# Substitutions in a minibinder against a Pseudomonas Hpt domain-containing protein

The target is a Pseudomonas protein containing a histidine phosphotransfer (Hpt) domain. The site is mostly helical, with nonpolar side chains and small residues bordered by charged groups.

Target sequence: MKAPWVSGLERSAPDRPDAPGSFQLSAEDKRVLTHMFLETSHEDLQLLECALLGAQPGEVLHRVHRLHGAALTAGATPMLAELESFERVLREAAHIPTDSQERLIRLRQQLAQYQQR

Starting sequence of the 83-residue minibinder: MRLVEEWAEERGYEIVKATRLSEDRVAALVDVDPEDPRGAMFIIVVRDDDGREAVIISAPGEDDPENRAILDDLRAYVAERLN

Folding the sequences together gives this model.
């Protein structure tokens, strides 16, 4: 599956490709951007796990926020509902929810599903 | 090249990741709003054949006027330094 966030750009400018100074993403550009998303998300999931083990609520929120924003830009649909829910709870409660490890496990599975596509 | 990183630092935005796509193209994932994940932007800066102008593309900045304003600010920042 190609990154849907790039498809949104094509939809907003579907007509003439002749405009000077405009740049369209190549298939290679899209592959590099997908790799960048996967690399940063795997790193943020690792750091999220560390933050949960260290009971660091601010860092947990920061990592969830970064994952959420990146998933939106990449159109990683399987992850979006979990990330939206997790970030909302963290902001409302200002402490680490007791089900956070279960949420982390689901996020890892959802990223793996996205990567296999 | 490093103009996107310098711009983000001056504006207080977080560079989540930046990578070179080619000699003339740099991509960055930038967080412009720590309170709203919709403030995440993929930005690509491209130098033209003369090495003077940069084309900037973002996603998901398609119809959002706030994202367009941020991109226009980056374009002005880059243009001022390429003169």
């Amino acid at each position: 599956m190609k990154a849907p966030w790039v498809s949104g750009l094509e939809r907003s400018a579907p007509d003439r490709p002749d405009a000077p100074g405009s740049f369209q993403l190549s298939a290679e550009d899209k592959r590099v951007l997908t790799h960048m998303f996967l690399e940063t998300s795997h790193e943020d999931l690792q750091l999220l796990e560390c933050a949960l083990l260290g009971a660091q609520p601010g860092e947990v929120l920061h990592r969830v926020h970064r994952l959420h924003g990146a998933a939106l830009t990449a159109g990683a649909t399987p992850m979006l509902a979990e990330l939206e829910s997790f970030e909302r709870v963290l902001r409302e409660a200002a402490h680490i929810p007791t089900d956070s490890q279960e949420r982390l496990i689901r996020l890892r599975q959802q990223l793996a599903q996205y990567q296999q596509r | 090249m490093r103009l996107v990183e310098e711009w983000a630092e001056e504006r207080g935005y977080e560079i989540v990741k930046a990578t070179r796509l080619s000699e003339d193209r740099v991509a960055a994932l930038v967080d412009v709003d720590p309170e709203d994940p919709r403030g995440a932007m993929f930005i690509i800066v491209v130098r033209d054949d003369d090495g003077r102008e940069a084309v900037i593309i973002s996603a998901p900045g398609e119809d959002d006027p706030e994202n367009r304003a941020i991109l226009d600010d980056l374009r002005a920042y880059v243009a001022e330094r390429l003169n």

All structures and binding effects described here are computed, and none has been measured.

The starting binder meets the site with four strands and adjoining loops. It covers target V32, L33, M36 and T40 on one helical stretch and target H65, G69, A70 and T73 on another, and forms salt bridges with target residues including D29, E39, R66 and R91. Each variant is compared with the parent, meaning the best design so far. Substitutions are always in the binder, and target residues are labelled as such.

## The first three strands and the loop beside target H65

V16I+P37I+I44V has a strongly negative predicted effect. In the parent, the ring of loop residue P37 rests against target H65, H68, L72 and E87, of which isoleucine keeps only H68. The binder moves, and hydrogen bonds from D31 to target H65 and from the P34 backbone to target R91 disappear. I16 on the first strand draws closer to target T40 and R66, while position 44 on the third strand stays marginal. Losing proline's backbone constraint may unsettle the loop, although that substitution is not isolated.

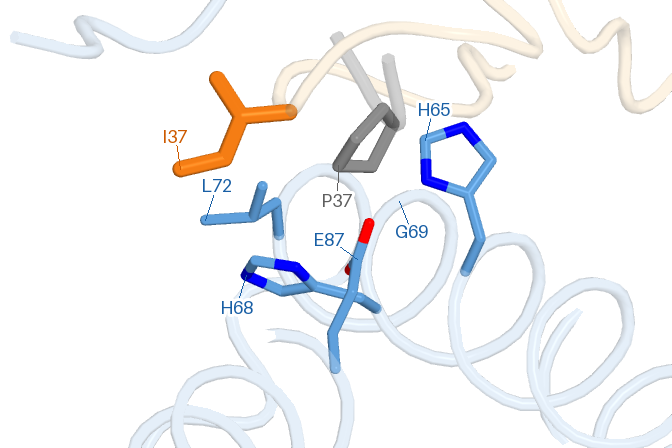
P37I is shown with the old side chain in gray, the new one in orange, and target H65, H68, G69, L72 and E87 in blue. These views use one predicted model apiece and draw its polar contacts as dashes; a bond that most other predictions lack is treated as absent in the text.

V16I alone comes out far ahead in the prediction and becomes the parent. Valine only grazes target T40 and R66, whereas isoleucine, one carbon larger, lies against both and makes a backbone hydrogen bond to that arginine. The binder also settles differently, bringing A27 against target M36, so the gain may reflect overall placement as well as local fit. The preceding loss therefore probably involves P37I, I44V or both.

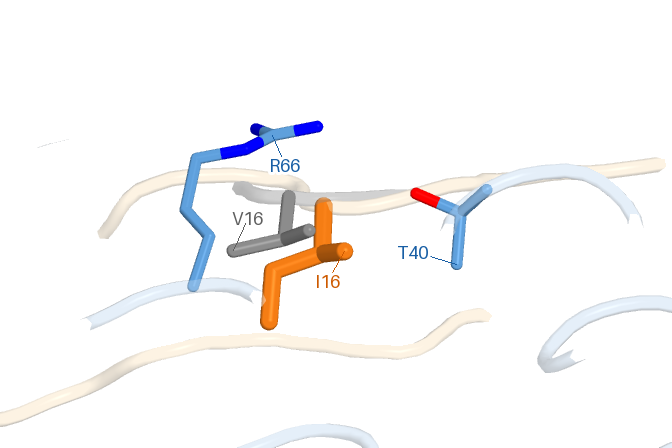
V16I is shown with target T40 and R66.

With L21Q+R38K+A40M, predicted binding is stronger, and all three substitutions are carried forward. On the third strand, A40 reaches only target G69, while methionine spans target R66, G69 and A70 and adds a backbone hydrogen bond to target T73. Q21 keeps leucine's contact with target V32, and loop position 38 still only brushes target L72. Glycine and alanine leave room on a helix surface for a long, flexible side chain, making M40 a plausible but unproven source of the gain.

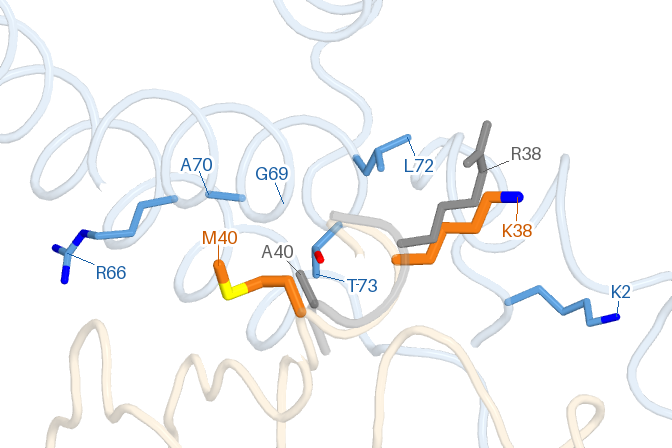
A40M and R38K are shown with target R66, G69, A70, L72 and T73.

R25M+M41V+A59Q underperforms in silico. On the second strand, neutral methionine cannot maintain the salt bridge between R25 and target D29. V41 loses a faint contact with target T73, and Q59 on the fourth strand gives up alanine's contact with target L25. As the binder repositions, T19 and F42 also leave target M36. The missing charge pair may matter, but its share cannot be separated from these other losses.

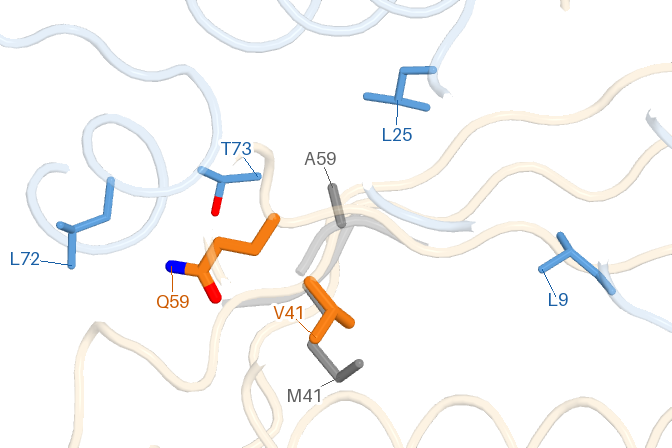
A59Q and M41V are shown with target L9, L25, L72 and T73.

For L29K+K38F+F42Y, predicted binding is much weaker. L29 on the second strand normally lies against target L33, M36 and T73; lysine keeps only M36 among these and hydrogen bonds to target T40. On the third strand, Y42 trades phenylalanine's contacts with target L25 and V32 for target W5, F37 and T73. F38 gains contact with target L72, but the displaced binder loses the D33 and P37 contacts with target H65. A charge and a hydroxyl are probably costly to bury in this largely nonpolar patch.

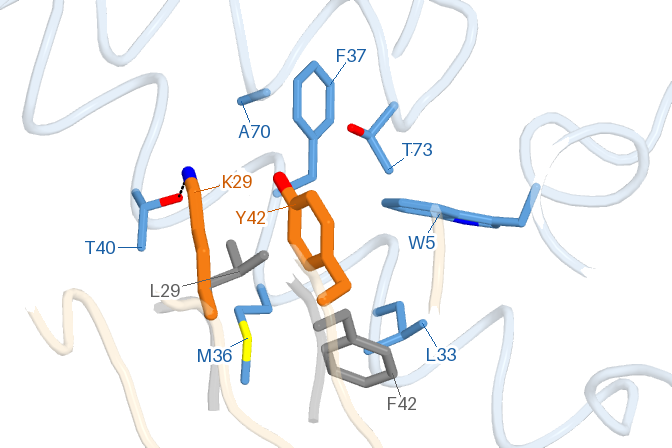
F42Y and L29K are shown with target W5, L33, M36, F37, T40, A70 and T73.

## The rim and the nonpolar patch

P60Q has a neutral predicted effect, and the parent is retained. This loop proline has no persistent partner in the parent, whereas glutamine hydrogen bonds to target T73. Meanwhile, M40 loses contact with target A70. The two changes may offset each other, or the new bond may offer little over a bond to water.

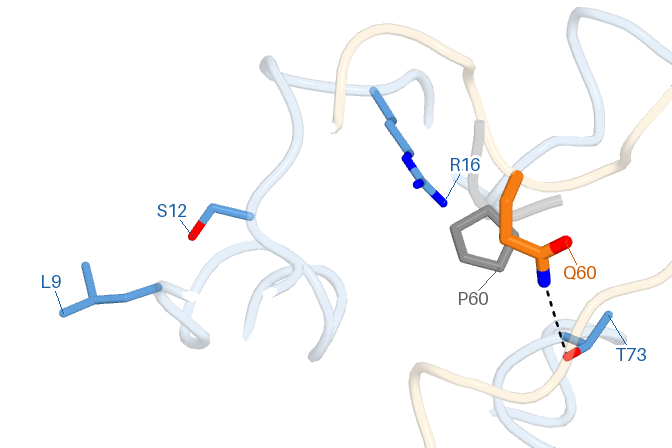
P60Q is shown with target L9, S12, R16 and T73.

K17R comes out level in the prediction and is not adopted. On the first strand, arginine preserves lysine's contact with target M36 and salt bridge with target E39. It adds a bridge to target E43 but leaves target T40. Either positive side chain seems adequate beside this acidic edge.

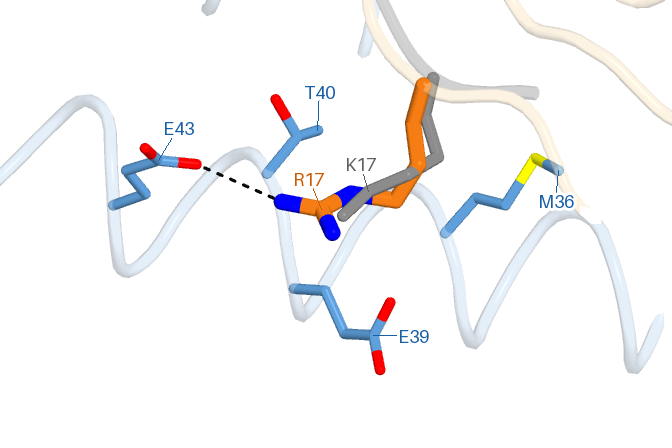
K17R is shown with target M36, E39, T40 and E43.

I44L leaves predicted binding about the same, so isoleucine stays. Both isomers sit against target D29, suggesting that the position of the side-chain branch matters little here.

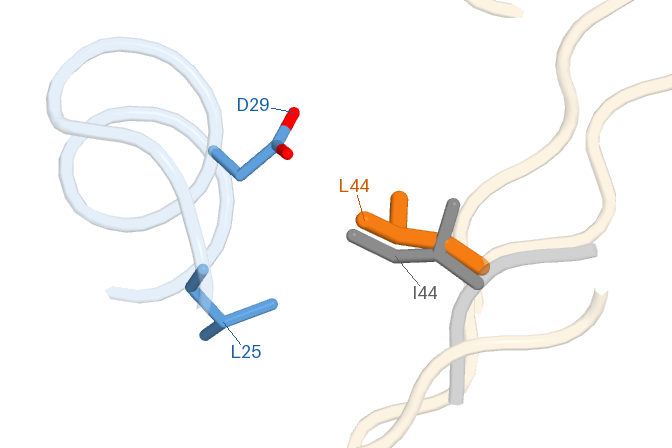
I44L is shown with target L25 and D29.

I16A performs on a par with the parent in silico and is not kept. Alanine only skims target T40 and R66, while M40 loses contact with target R66 and A70, and P37 with target H65. The contacts do not explain why this is tolerated. Despite the large earlier gain from V16I, bulk at position 16 appears unnecessary in the present parent.

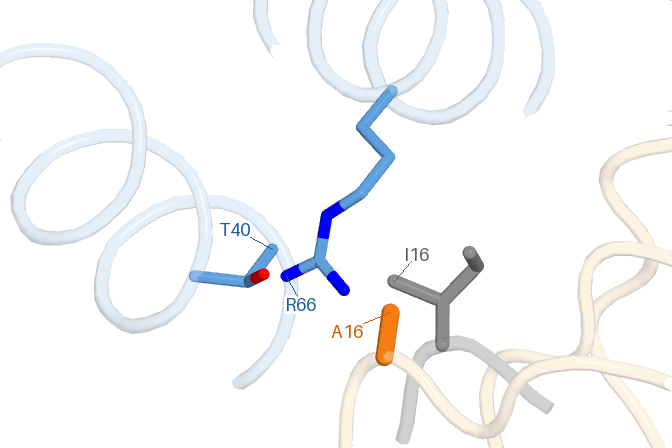
I16A is shown with target T40 and R66.

F42Y alone falls far behind in the prediction. Phenylalanine nestles among target L25, V32, L33 and M36. Tyrosine keeps the last two but otherwise meets target W5 and T73. The binder moves, separating T19 from target M36, and D33 and P37 from target H65, as in the earlier variant containing F42Y. The added hydroxyl is thus sufficient for a large predicted loss, probably because it fits poorly among nonpolar neighbours. Whether L29K or K38F is tolerated alone remains unknown.

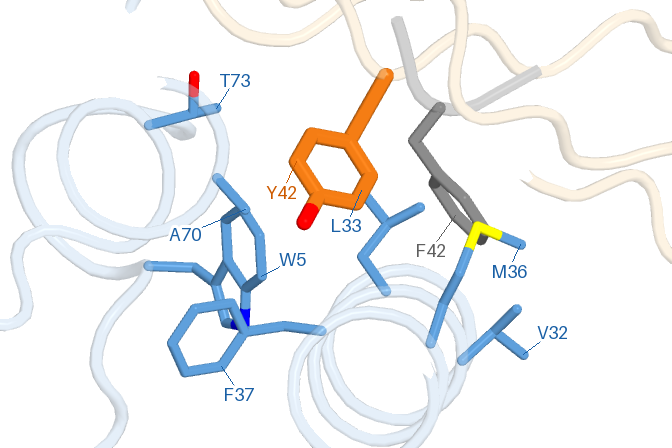
F42Y is shown with target W5, V32, L33, M36, F37, A70 and T73.

The predicted effect of A59L is negligible, and alanine remains. Both residues contact target L25, and the larger side chain finds no additional steady partner, so the position seems to accept extra bulk without rewarding it.

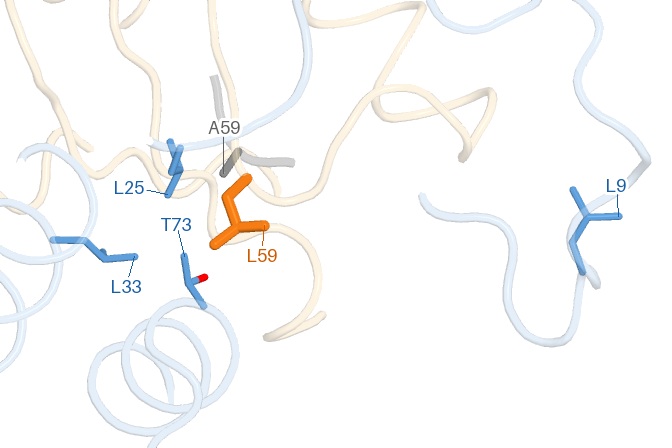
A59L is shown with target L9, L25, L33 and T73.

## Flanking loops and neighbouring strand positions

A27Q+D33G+E62A gives weaker predicted binding. On the second strand, glutamine replaces alanine's glancing contacts with a hydrogen bond to target D29 and a closer fit against target V32. G33 loses the backbone hydrogen bond to target H65, and loop position 62 has no lasting partner either way. The binder shifts, breaking the E35 salt bridge with target R91 and the P37 contact with target H65. Glycine may loosen the loop, or the larger Q27 may reposition the sheet.

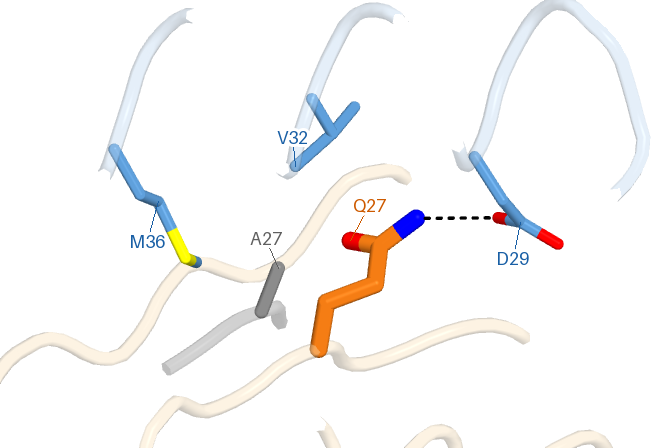
A27Q is shown with target D29, V32 and M36.

The predicted effect of M41I+V55I+I56D is negative. Position 41 loses its slight contact with target T73, and positions 55 and 56 on the fourth strand do not steadily engage the target before or after. Even so, the binder moves and A59 leaves target L25. Direct contacts explain little here. Aspartate is charged and poorly suited to strands, so an effect on the binder's own fold is one possibility.

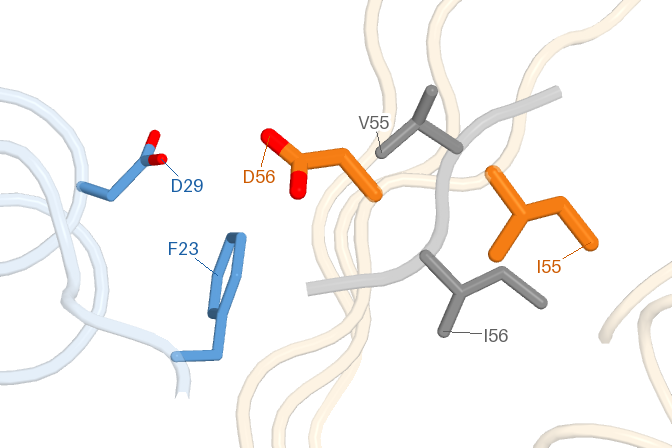
I56D and V55I are shown with target F23 and D29.

D63I comes out behind in the prediction. The loop aspartate lightly touches target A19, and isoleucine makes similarly faint contact with target G21 and F23. In the altered placement, P37 leaves target H65 and A59 leaves target L25. The cost appears indirect, with no snug nonpolar contact to compensate.

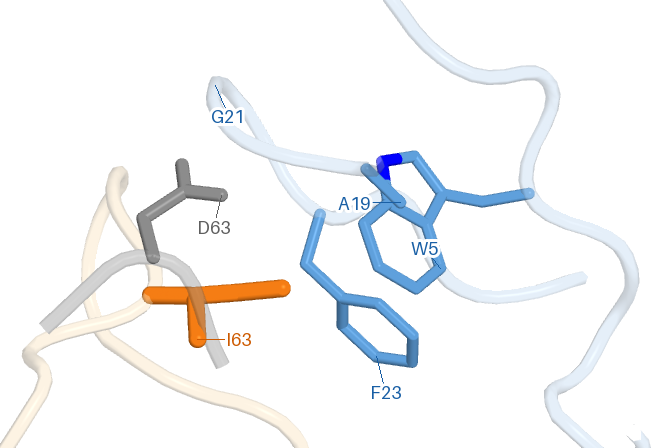
D63I is shown with target W5, A19, G21 and F23, with the old binder superimposed on the new pose.

A18H+A28L+D63N underperforms the parent in silico. The larger residues at strand positions 18 and 28 still only graze target M36, and N63 loses the faint contact with target A19. Elsewhere, I57 replaces A59 against target L25, and K17 leaves target T40. Both variants that remove D63 fare worse, hinting at a role for its charge, but A18H or A28L could equally be responsible here.

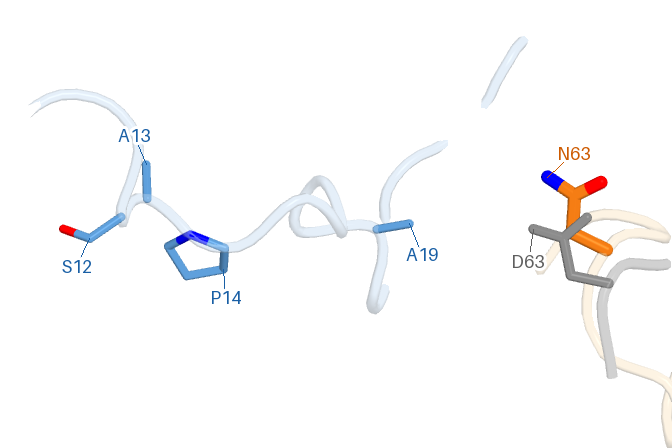
D63N is shown with target S12, A13, P14 and A19.

With E35N, predicted binding is essentially unchanged, and the parent stands. The loop's salt bridge to target R91 becomes a hydrogen bond, while P37 loses contact with target H65. A neutral polar partner apparently serves this arginine about as well as a charged one.

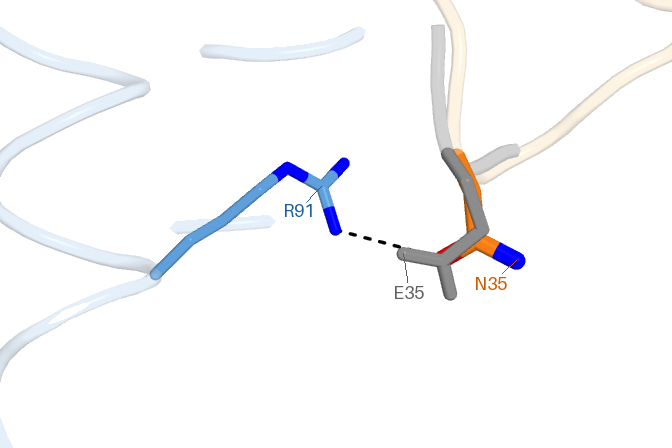
E35N is shown with target R91.

## The interface as a whole

The best design carries V16I+L21Q+R38K+A40M. It comes out far ahead of the starting design in the prediction, and its interface is modelled with confidence.

Final sequence: MRLVEEWAEERGYEIIKATRQSEDRVAALVDVDPEDPKGMMFIIVVRDDDGREAVIISAPGEDDPENRAILDDLRAYVAERLN

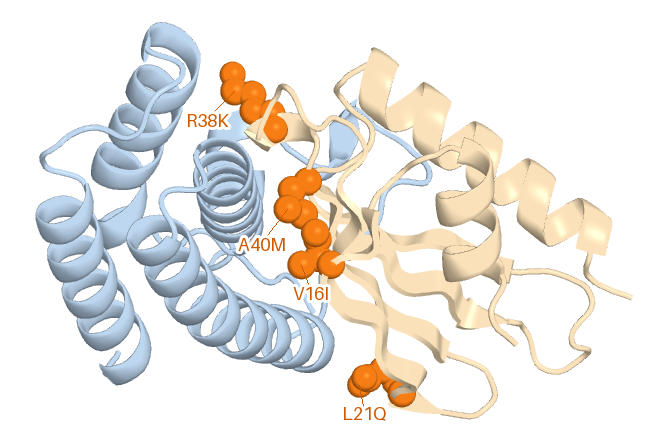
The final complex is shown with the target in pale blue, the binder in pale orange, and side chains that differ from the start as orange spheres.

The predictions favor a nonpolar centre, with F42 against target L25, V32, L33 and M36, and L29 alongside. Phenylalanine over tyrosine at position 42 is a particularly clear preference. M40 covers the shallow surface at target G69 and A70, although its benefit is seen only in combination. Beside target T40 and R66, isoleucine is favored over valine at position 16, yet alanine is tolerated in the final background.

Around this centre, the favored designs pair E14 with target R66, a positive residue at position 17 with target E39, and R25 with target D29. They hold D31, D33 and P37 against target H65, and offer target R91 a hydrogen-bond acceptor at position 35. Extra polar contacts at positions 17 and 60, or extra nonpolar bulk at 59, bring no predicted gain. The predictions disfavor a hydroxyl on the ring at 42 and isoleucine at 63. Less certainly, because the evidence comes from combined substitutions, they also disfavor replacing P37 or D33, removing the charge at 25, and introducing charge at 29 or 56.